# Interface mutations in a minibinder against a DUF2760 protein

The target is a DUF2760 domain-containing protein from Lentisphaerota.

Target sequence: MGNFRTAWSAFWTILKSSTQAEAWKRLQASQSPDATAAKPAPDAPTAKPAPDAPAAGSANEAAVYTLTLLQREARLVDFLQEDISPYSDEQVGAAVRKIHADCRRALDKYFHIEPIRSEPEQSRLDVPEGFDARRLRVTGRSAGQPPFAATLIHRGWVAAKIDLPQRSQARDPQVICPAEVEVQ

Starting binder sequence: SEEIKREARILLKGLEIAIKIIRFIMKITTPPGSDAPEMRRLRRELRELDEERKRLKRMAERGEIDMEAMHRLKRKLDELFEKLMRYLDSQ

Predicted complex (target, then binder):
């Protein structure tokens, strides 16, 4: 939590030392009044649960489940939906370091992400005949057929082992994170 | 005076942002659905300070600028922030 303390002190120091036009300009730039593009704010639709979709909906449900895991472990959706424009770089940096660590831990735990290629980036390699285009993307101009000389510009990523928690059958498959209320 | 009005607007905006920062830290540092009594107390304190900020903003919009109250609110936010940091350190 030391990064948050440092950022808090920096925020007030900047505000105090910049009581002139410069502080005012930063605050105005950080929050445009164009945020008045109103959400048409319907009353919350009392959402009856939507019926499950066909097989394409099953793939969509799996995609939402991945977001649920990252939201549970790292608050990723909360972070991405936050309007960070009025925050200092130090405050954003502190939050990003926490979210980055939490997301990395979650992805390691559930997906075991590894590079596809073990060679360092910028290594030279030959692209053989019969290469797997789903794992190795070839770019640039080529006048002939494989094999051709190439440079590795990105090692790629693969989910080496998928160890997801069992999905609850009671979960609404479209909900990433339930709303929360606090009783007084 | 126009200088005092400008200073009040800057400070009130700073207080607004500070409250958003604390609320955001609370959100990203607690597991979803958790229900800790200490966190509930901290959230209640933050709500009360935000209501005081809104009152001071309405007063300033009427030309009733109370700079001492705004500085007092800043001190209360500093204290709440440190309570939150100590709570999070203990987790």
């Amino acid at each position: 939590m030391g990064n948050f303390r440092t950022a808090w002190s920096a925020f007030w120091t900047i505000l105090k030392s910049s009581t002139q036009a410069e502080a005012w300009k930063r605050l105005q730039a950080s929050q445009s009044p164009d945020a008045t593009a109103a959400k048409p704010a319907p009353d919350a639709p009392t959402a009856k649960p939507a019926p499950d979709a066909p097989a394409a909906g099953s793939a969509n449900e799996a995609a939402v489940y991945t977001l649920t895991l990252l939201q549970r472990e790292a608050r990723l959706v909360d972070f991405l939906q936050e309007d960070i424009s009025p925050y200092s770089d130090e405050q954003v940096g502190a939050a990003v370091r926490k979210i980055h660590a939490d997301c990395r831990r979650a992805l390691d735990k559930y997906f075991h992400i590894e590079p596809i290629r073990s060679e360092p980036e910028q290594s030279r390699l030959d692209v053989p005949e019969g290469f797997d285009a789903r794992r190795l993307r070839v770019t640039g101009r080529s006048a002939g057929q494989p094999p051709f000389a190439a440079t590795l510009i990105h090692r790629g990523w693969v989910a080496a082992k998928i160890d997801l928690p069992q999905r609850s059958q009671a979960r609404d498959p479209q909900v990433i994170c339930p709303a929360e209320v606090e009783v007084q | 005076s126009e200088e005092i009005k400008r200073e009040a607007r800057i400070l009130l905006k700073g207080l607004e942002i500070a409250i958003k920062i604390i609320r955001f830290i609370m959100k990203i540092t607690t597991p979803p659905g958790s229900d800790a009594p200490e966190m509930r107390r901290l959230r209640r304190e933050l709500r009360e300070l935000d209501e005081e900020r809104k009152r001071l903003k309405r007063m300033a919009e009427r030309g009733e600028i109370d700079m001492e109250a705004m500085h007092r609110l800043k001190r209360k936010l500093d204290e709440l922030f440190e309570k939150l940091m100590r709570y999070l350190d203990s987790q």

All structures here are predicted, and every binding outcome is computed from their interfaces rather than measured.

## The helical face and adjoining loop

With F24->W, the binder is predicted to hold the target about as firmly as the starting design, which remains the reference. In binder helix 1, F24 lies against target F79, E82, Y87 and A95. Tryptophan keeps these neighbours and also reaches target I84, suggesting that the site has room for a larger, mostly nonpolar ring system but gains little from it.

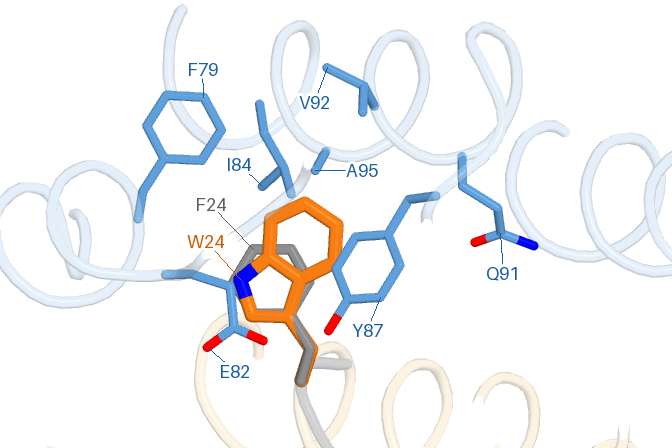
F24->W beside target F79, E82, I84, Y87 and A95, with the old side chain in gray, the new one in orange and target residues in blue. Each close-up shows one of several predicted models, with close polar atoms joined by dashes; the text follows the consensus of the predictions, so the two can differ.

The variant combining F24->L, A36->P and R86->E is expected to lose much of its affinity, and it cannot be placed reliably on the target. Binder A36 has no consistent target partner, and R86 only grazes target R5. Loss of the well-packed F24 ring is therefore a plausible cause, although proline could also distort the loop.

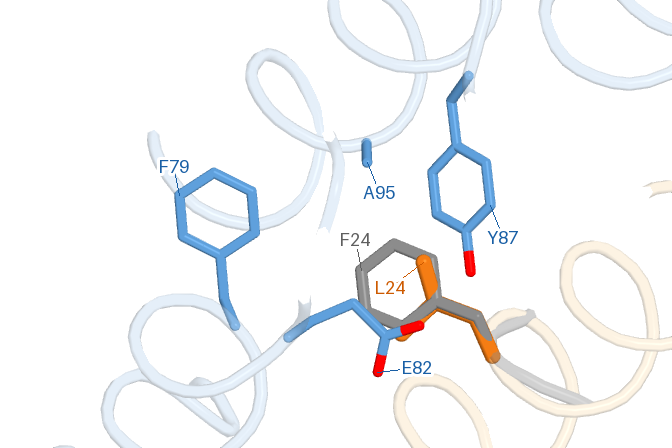
F24->L, overlaid on the earlier design's pose, with target F79, E82, Y87 and A95.

Introducing L77->K sharply lowers predicted binding and leaves the binder's position uncertain. In helix 3, L77 makes only marginal contact with target W8, so lost contacts hardly explain the effect. A charge in place of this leucine may disturb the hydrophobic packing that holds the binder's helices in position.

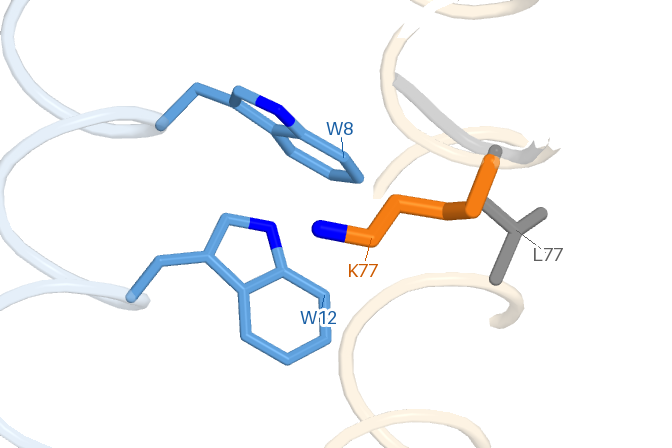
L77->K, superimposed on the earlier design's pose, near target W8 and W12.

With A18->Y, P32->D and D78->L, the modelled binder holds the target far less firmly, and no dependable complex emerges. In the reference, A18 nestles against target W8 and W12, P32 touches target R75, and binder D78 hydrogen-bonds to W8. Tyrosine may crowd the tryptophans, and the leucine side chain cannot accept a hydrogen bond, but this variant does not separate the effects.

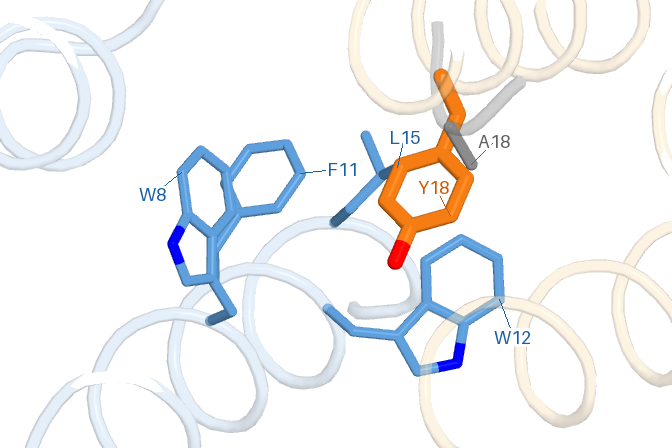
A18->Y among target W8, F11, W12 and L15.

The I10->T, I22->R and P31->I variant shows a large drop in predicted affinity, with no clear binding mode. Binder I10 normally contacts target L15 and W24, I22 contacts target W8, and P31 only brushes target R75. Placing polar and charged groups against two hydrophobic patches probably contributes to the loss.

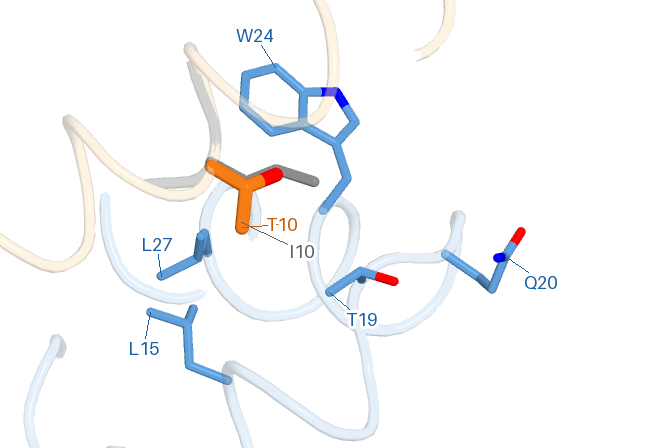
I10->T, laid over the earlier design's pose, with target L15, T19, W24 and L27.

Introducing P32->D alone leaves predicted binding essentially intact, and the mutation is not carried forward. This loop position exchanges contact with target R75 for contact with target R72, without forming a salt bridge. The proline thus appears dispensable, which points to A18->Y, D78->L or both as the likelier trouble in the earlier combination.

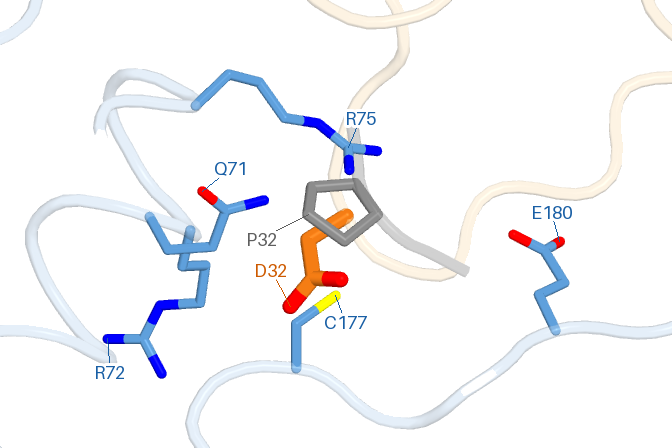
P32->D near target R72, R75 and E180.

With T29->D, G33->Y and F81->Y, the binder is expected to hold the target less firmly, and its placement becomes unreliable. In the reference, T29 touches target K98, the G33 backbone hydrogen-bonds to target E180, and F81 rests against target F4, R5 and W8. Replacing glycine may restrict the loop, and a hydroxyl at position 81 may fit poorly in the aromatic cluster, but neither explanation is tested alone.

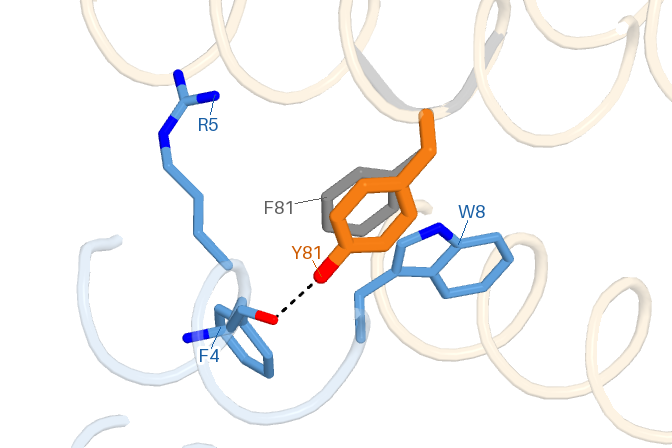
F81->Y beside target F4, R5 and W8.

## The end of helix 1 and the loop

The K27->M, P31->E and M85->S variant is predicted to lose substantial affinity and has no well-defined bound arrangement. Binder K27 forms a salt bridge with target E82, touches target D78 and hydrogen-bonds through its backbone to target R75, which P31 scarcely reaches. Methionine cannot keep the salt bridge, while serine offers little of the surface that binder M85 presents to target F4 and R5. Either loss could matter.

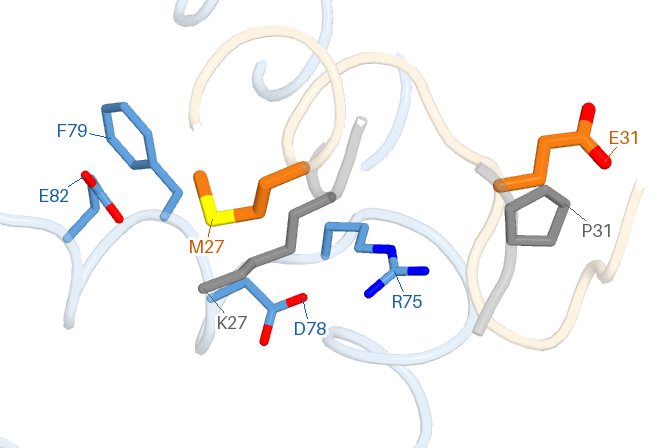
K27->M and P31->E with target R75, D78, F79 and E82.

Introducing I22->Y, I25->V and T29->N greatly lowers computed binding, leaving the new contacts unresolved. The original residues meet target W8, F4 and K98, respectively. Enlarging one side chain, shortening another and making the third more polar may together spoil the fit of helix 1.

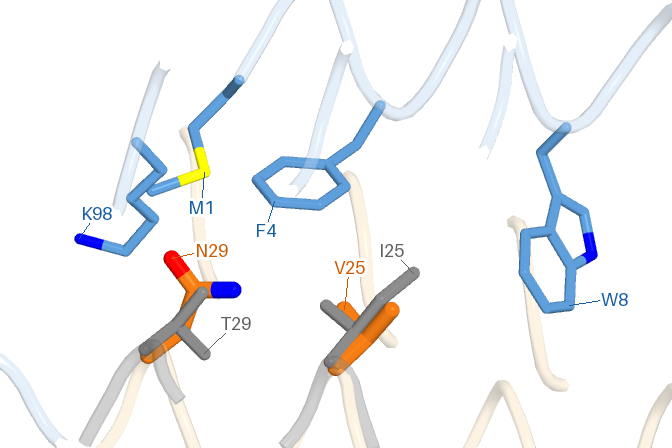
T29->N and I25->V near target M1, F4, W8 and K98.

With T30->H, P31->K and P32->E, the binder is predicted to hold the target more firmly, and all three mutations enter the reference. H30 keeps the backbone hydrogen bond that T30 makes to target R75, lies against both R75 and target E180, and adds a hydrogen bond to E180. E32 trades proline's contact with R75 for a salt bridge to target R171, whereas K31 has no stable partner. Elsewhere, binder I28 gains a backbone hydrogen bond to target K98, and M85 reaches target M1. Polar side chains plausibly suit this charged patch, although no single mutation can take the credit.

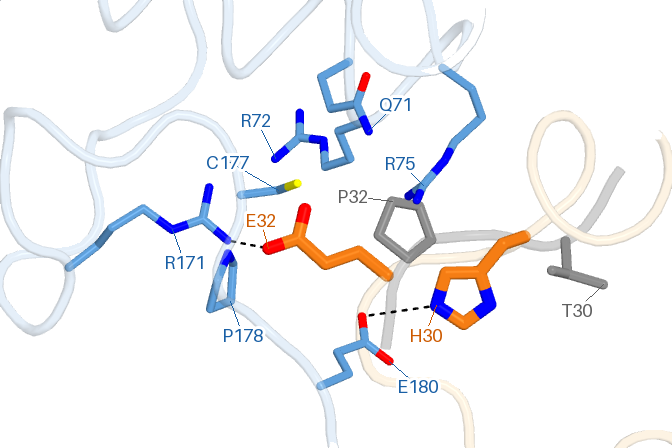
P32->E and T30->H with target R75, R171, P178 and E180.

## The flanks of helices 1 and 3

The I10->V, K20->Y and L88->V variant loses predicted affinity relative to the new reference. Each position keeps its target partners: L15 and W24 for position 10, Y87 for position 20, and M1 for position 88. However, binder H30 loses its backbone hydrogen bond to target R75, and M85 loses contact with M1. The shorter valines or the bulky tyrosine may shift how the binder sits.

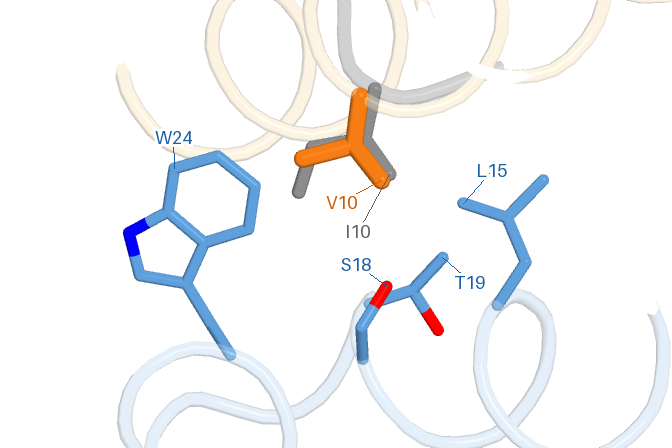
I10->V beside target L15, S18, T19 and W24.

Introducing L88->K is expected to lower binding. Leucine contacts target M1, whereas lysine meets target F4 instead. Binder M85 also parts from M1, and T29 from target K98. An uncharged, hydrophobic side chain seems better suited to this end of the target.

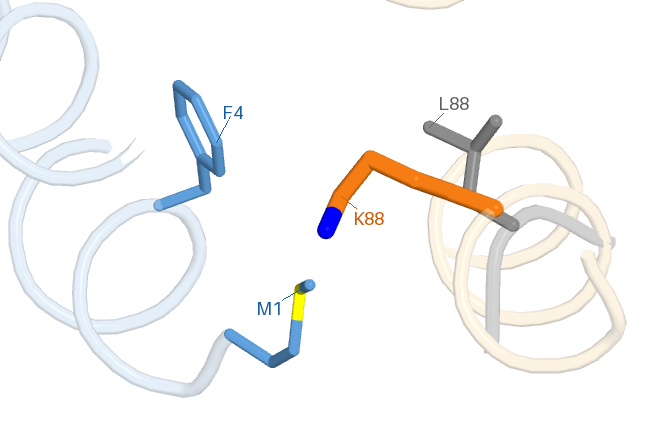
L88->K with target M1 and F4.

## The aromatic centre

With I17->W, the modelled binder holds the target less firmly. Tryptophan keeps isoleucine's contact with target F11 and extends to target L27 and Q31. Meanwhile, binder I21 exchanges target Y87 for F11, and I28 loses its backbone hydrogen bond to target K98. The large ring may win its extra contacts at the expense of its neighbours' fit.

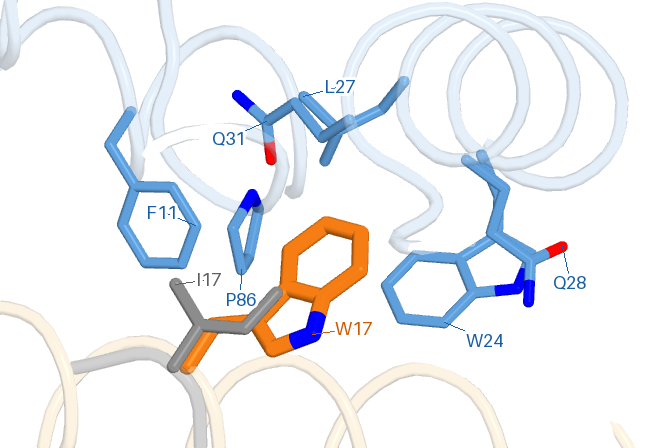
I17->W near target F11, L27, Q31 and P86.

The F24->N, D78->M and F81->M variant is predicted to lose affinity heavily and yields no trustworthy bound structure. It removes the ring facing target F79 and Y87, the ring facing target F4 and W8, and the carboxylate that hydrogen-bonds to W8. Helices 1 and 3 probably both lose support, in unknown proportions.

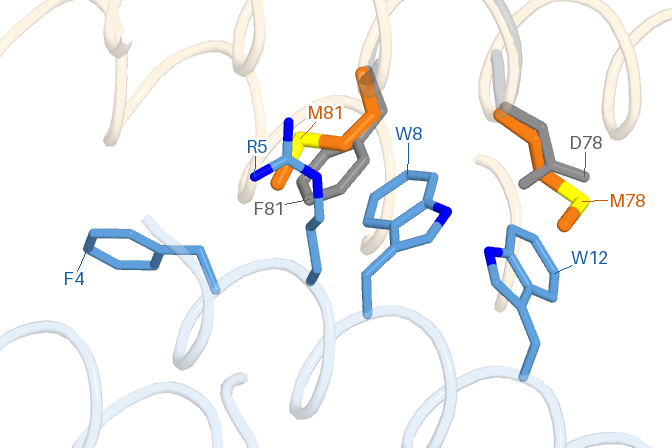
F81->M and D78->M, overlaid on the earlier design's pose, with target F4, R5, W8 and W12.

Introducing F24->Y lowers predicted binding. The ring still meets target E82, Y87 and A95 but loses target F79, and the backbone hydrogen bond from binder I28 to target K98 disappears. Since tryptophan is tolerated here in the starting design, the hydroxyl's polarity or position is a likelier problem than bulk alone.

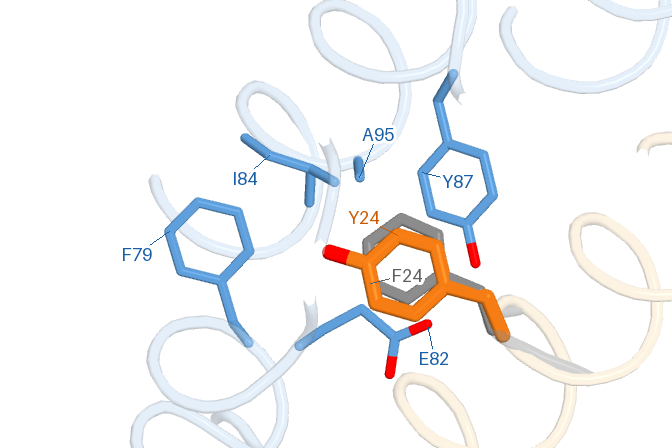
F24->Y among target F79, E82, I84, Y87 and A95.

With I21->Y, the binder is expected to hold the target more firmly, and the mutation is kept. Tyrosine preserves isoleucine's contacts with target W8, Y87 and Q91, adds target F4, and hydrogen-bonds to the Q91 backbone. Binder I17 now contacts Y87 and L77 contacts W8, although I28 loses its backbone hydrogen bond to target K98. Tyrosine probably suits this site because its ring joins an aromatic cluster while its hydroxyl finds a partner.

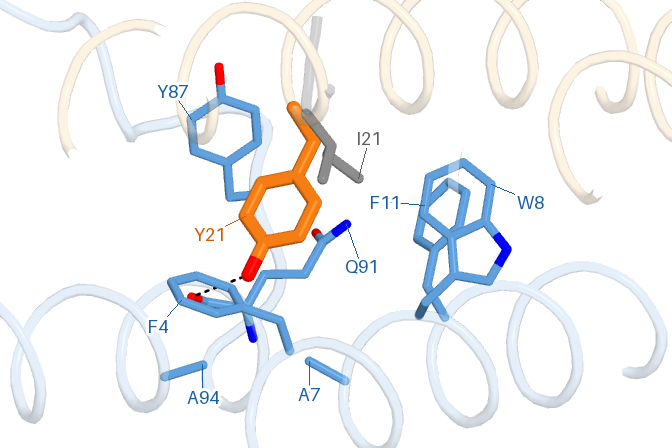
I21->Y with target F4, W8, F11, Y87 and Q91.

## The complete interface

The best design carries I21->Y, T30->H, P31->K and P32->E. Its interface is modelled with confidence, and its predicted binding is far better than that of the starting design.

Final binder sequence: SEEIKREARILLKGLEIAIKYIRFIMKITHKEGSDAPEMRRLRRELRELDEERKRLKRMAERGEIDMEAMHRLKRKLDELFEKLMRYLDSQ

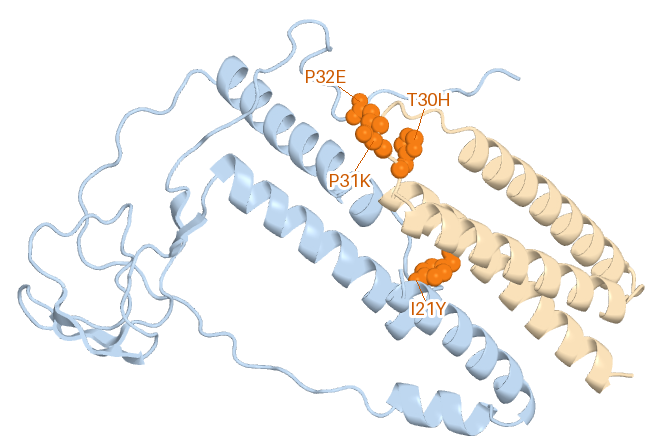
The final complex, with the target in pale blue, the binder in pale orange and side chains that differ from the start as orange spheres.

The predictions favor a largely hydrophobic helical face against target F4, W8, F11, F79 and Y87. On the binder, this means tyrosine at position 21, phenylalanine or tryptophan at 24, isoleucine at 17 and leucine at 77 and 88. Combined mutations suggest, less directly, keeping A18 small and I10, I22, I25, F81 and M85 nonpolar.

Around this face, the models favor matched polar groups. In the binder loop, H30 pairs with target E180 and E32 with target R171, a benefit seen only jointly and alongside K31. Binder K27 pairs with target E82, and binder D78 with target W8. Salt bridges from binder R43 and R47 to target E182, and from binder E82 and D89 to target R5, are also present but untested.

The predictions argue against lysine at binder positions 77 and 88, tryptophan at 17, tyrosine at 24 and probably any loss of the ring at 24. They favor added bulk where it preserves neighbouring packing and gives its polar atoms a partner.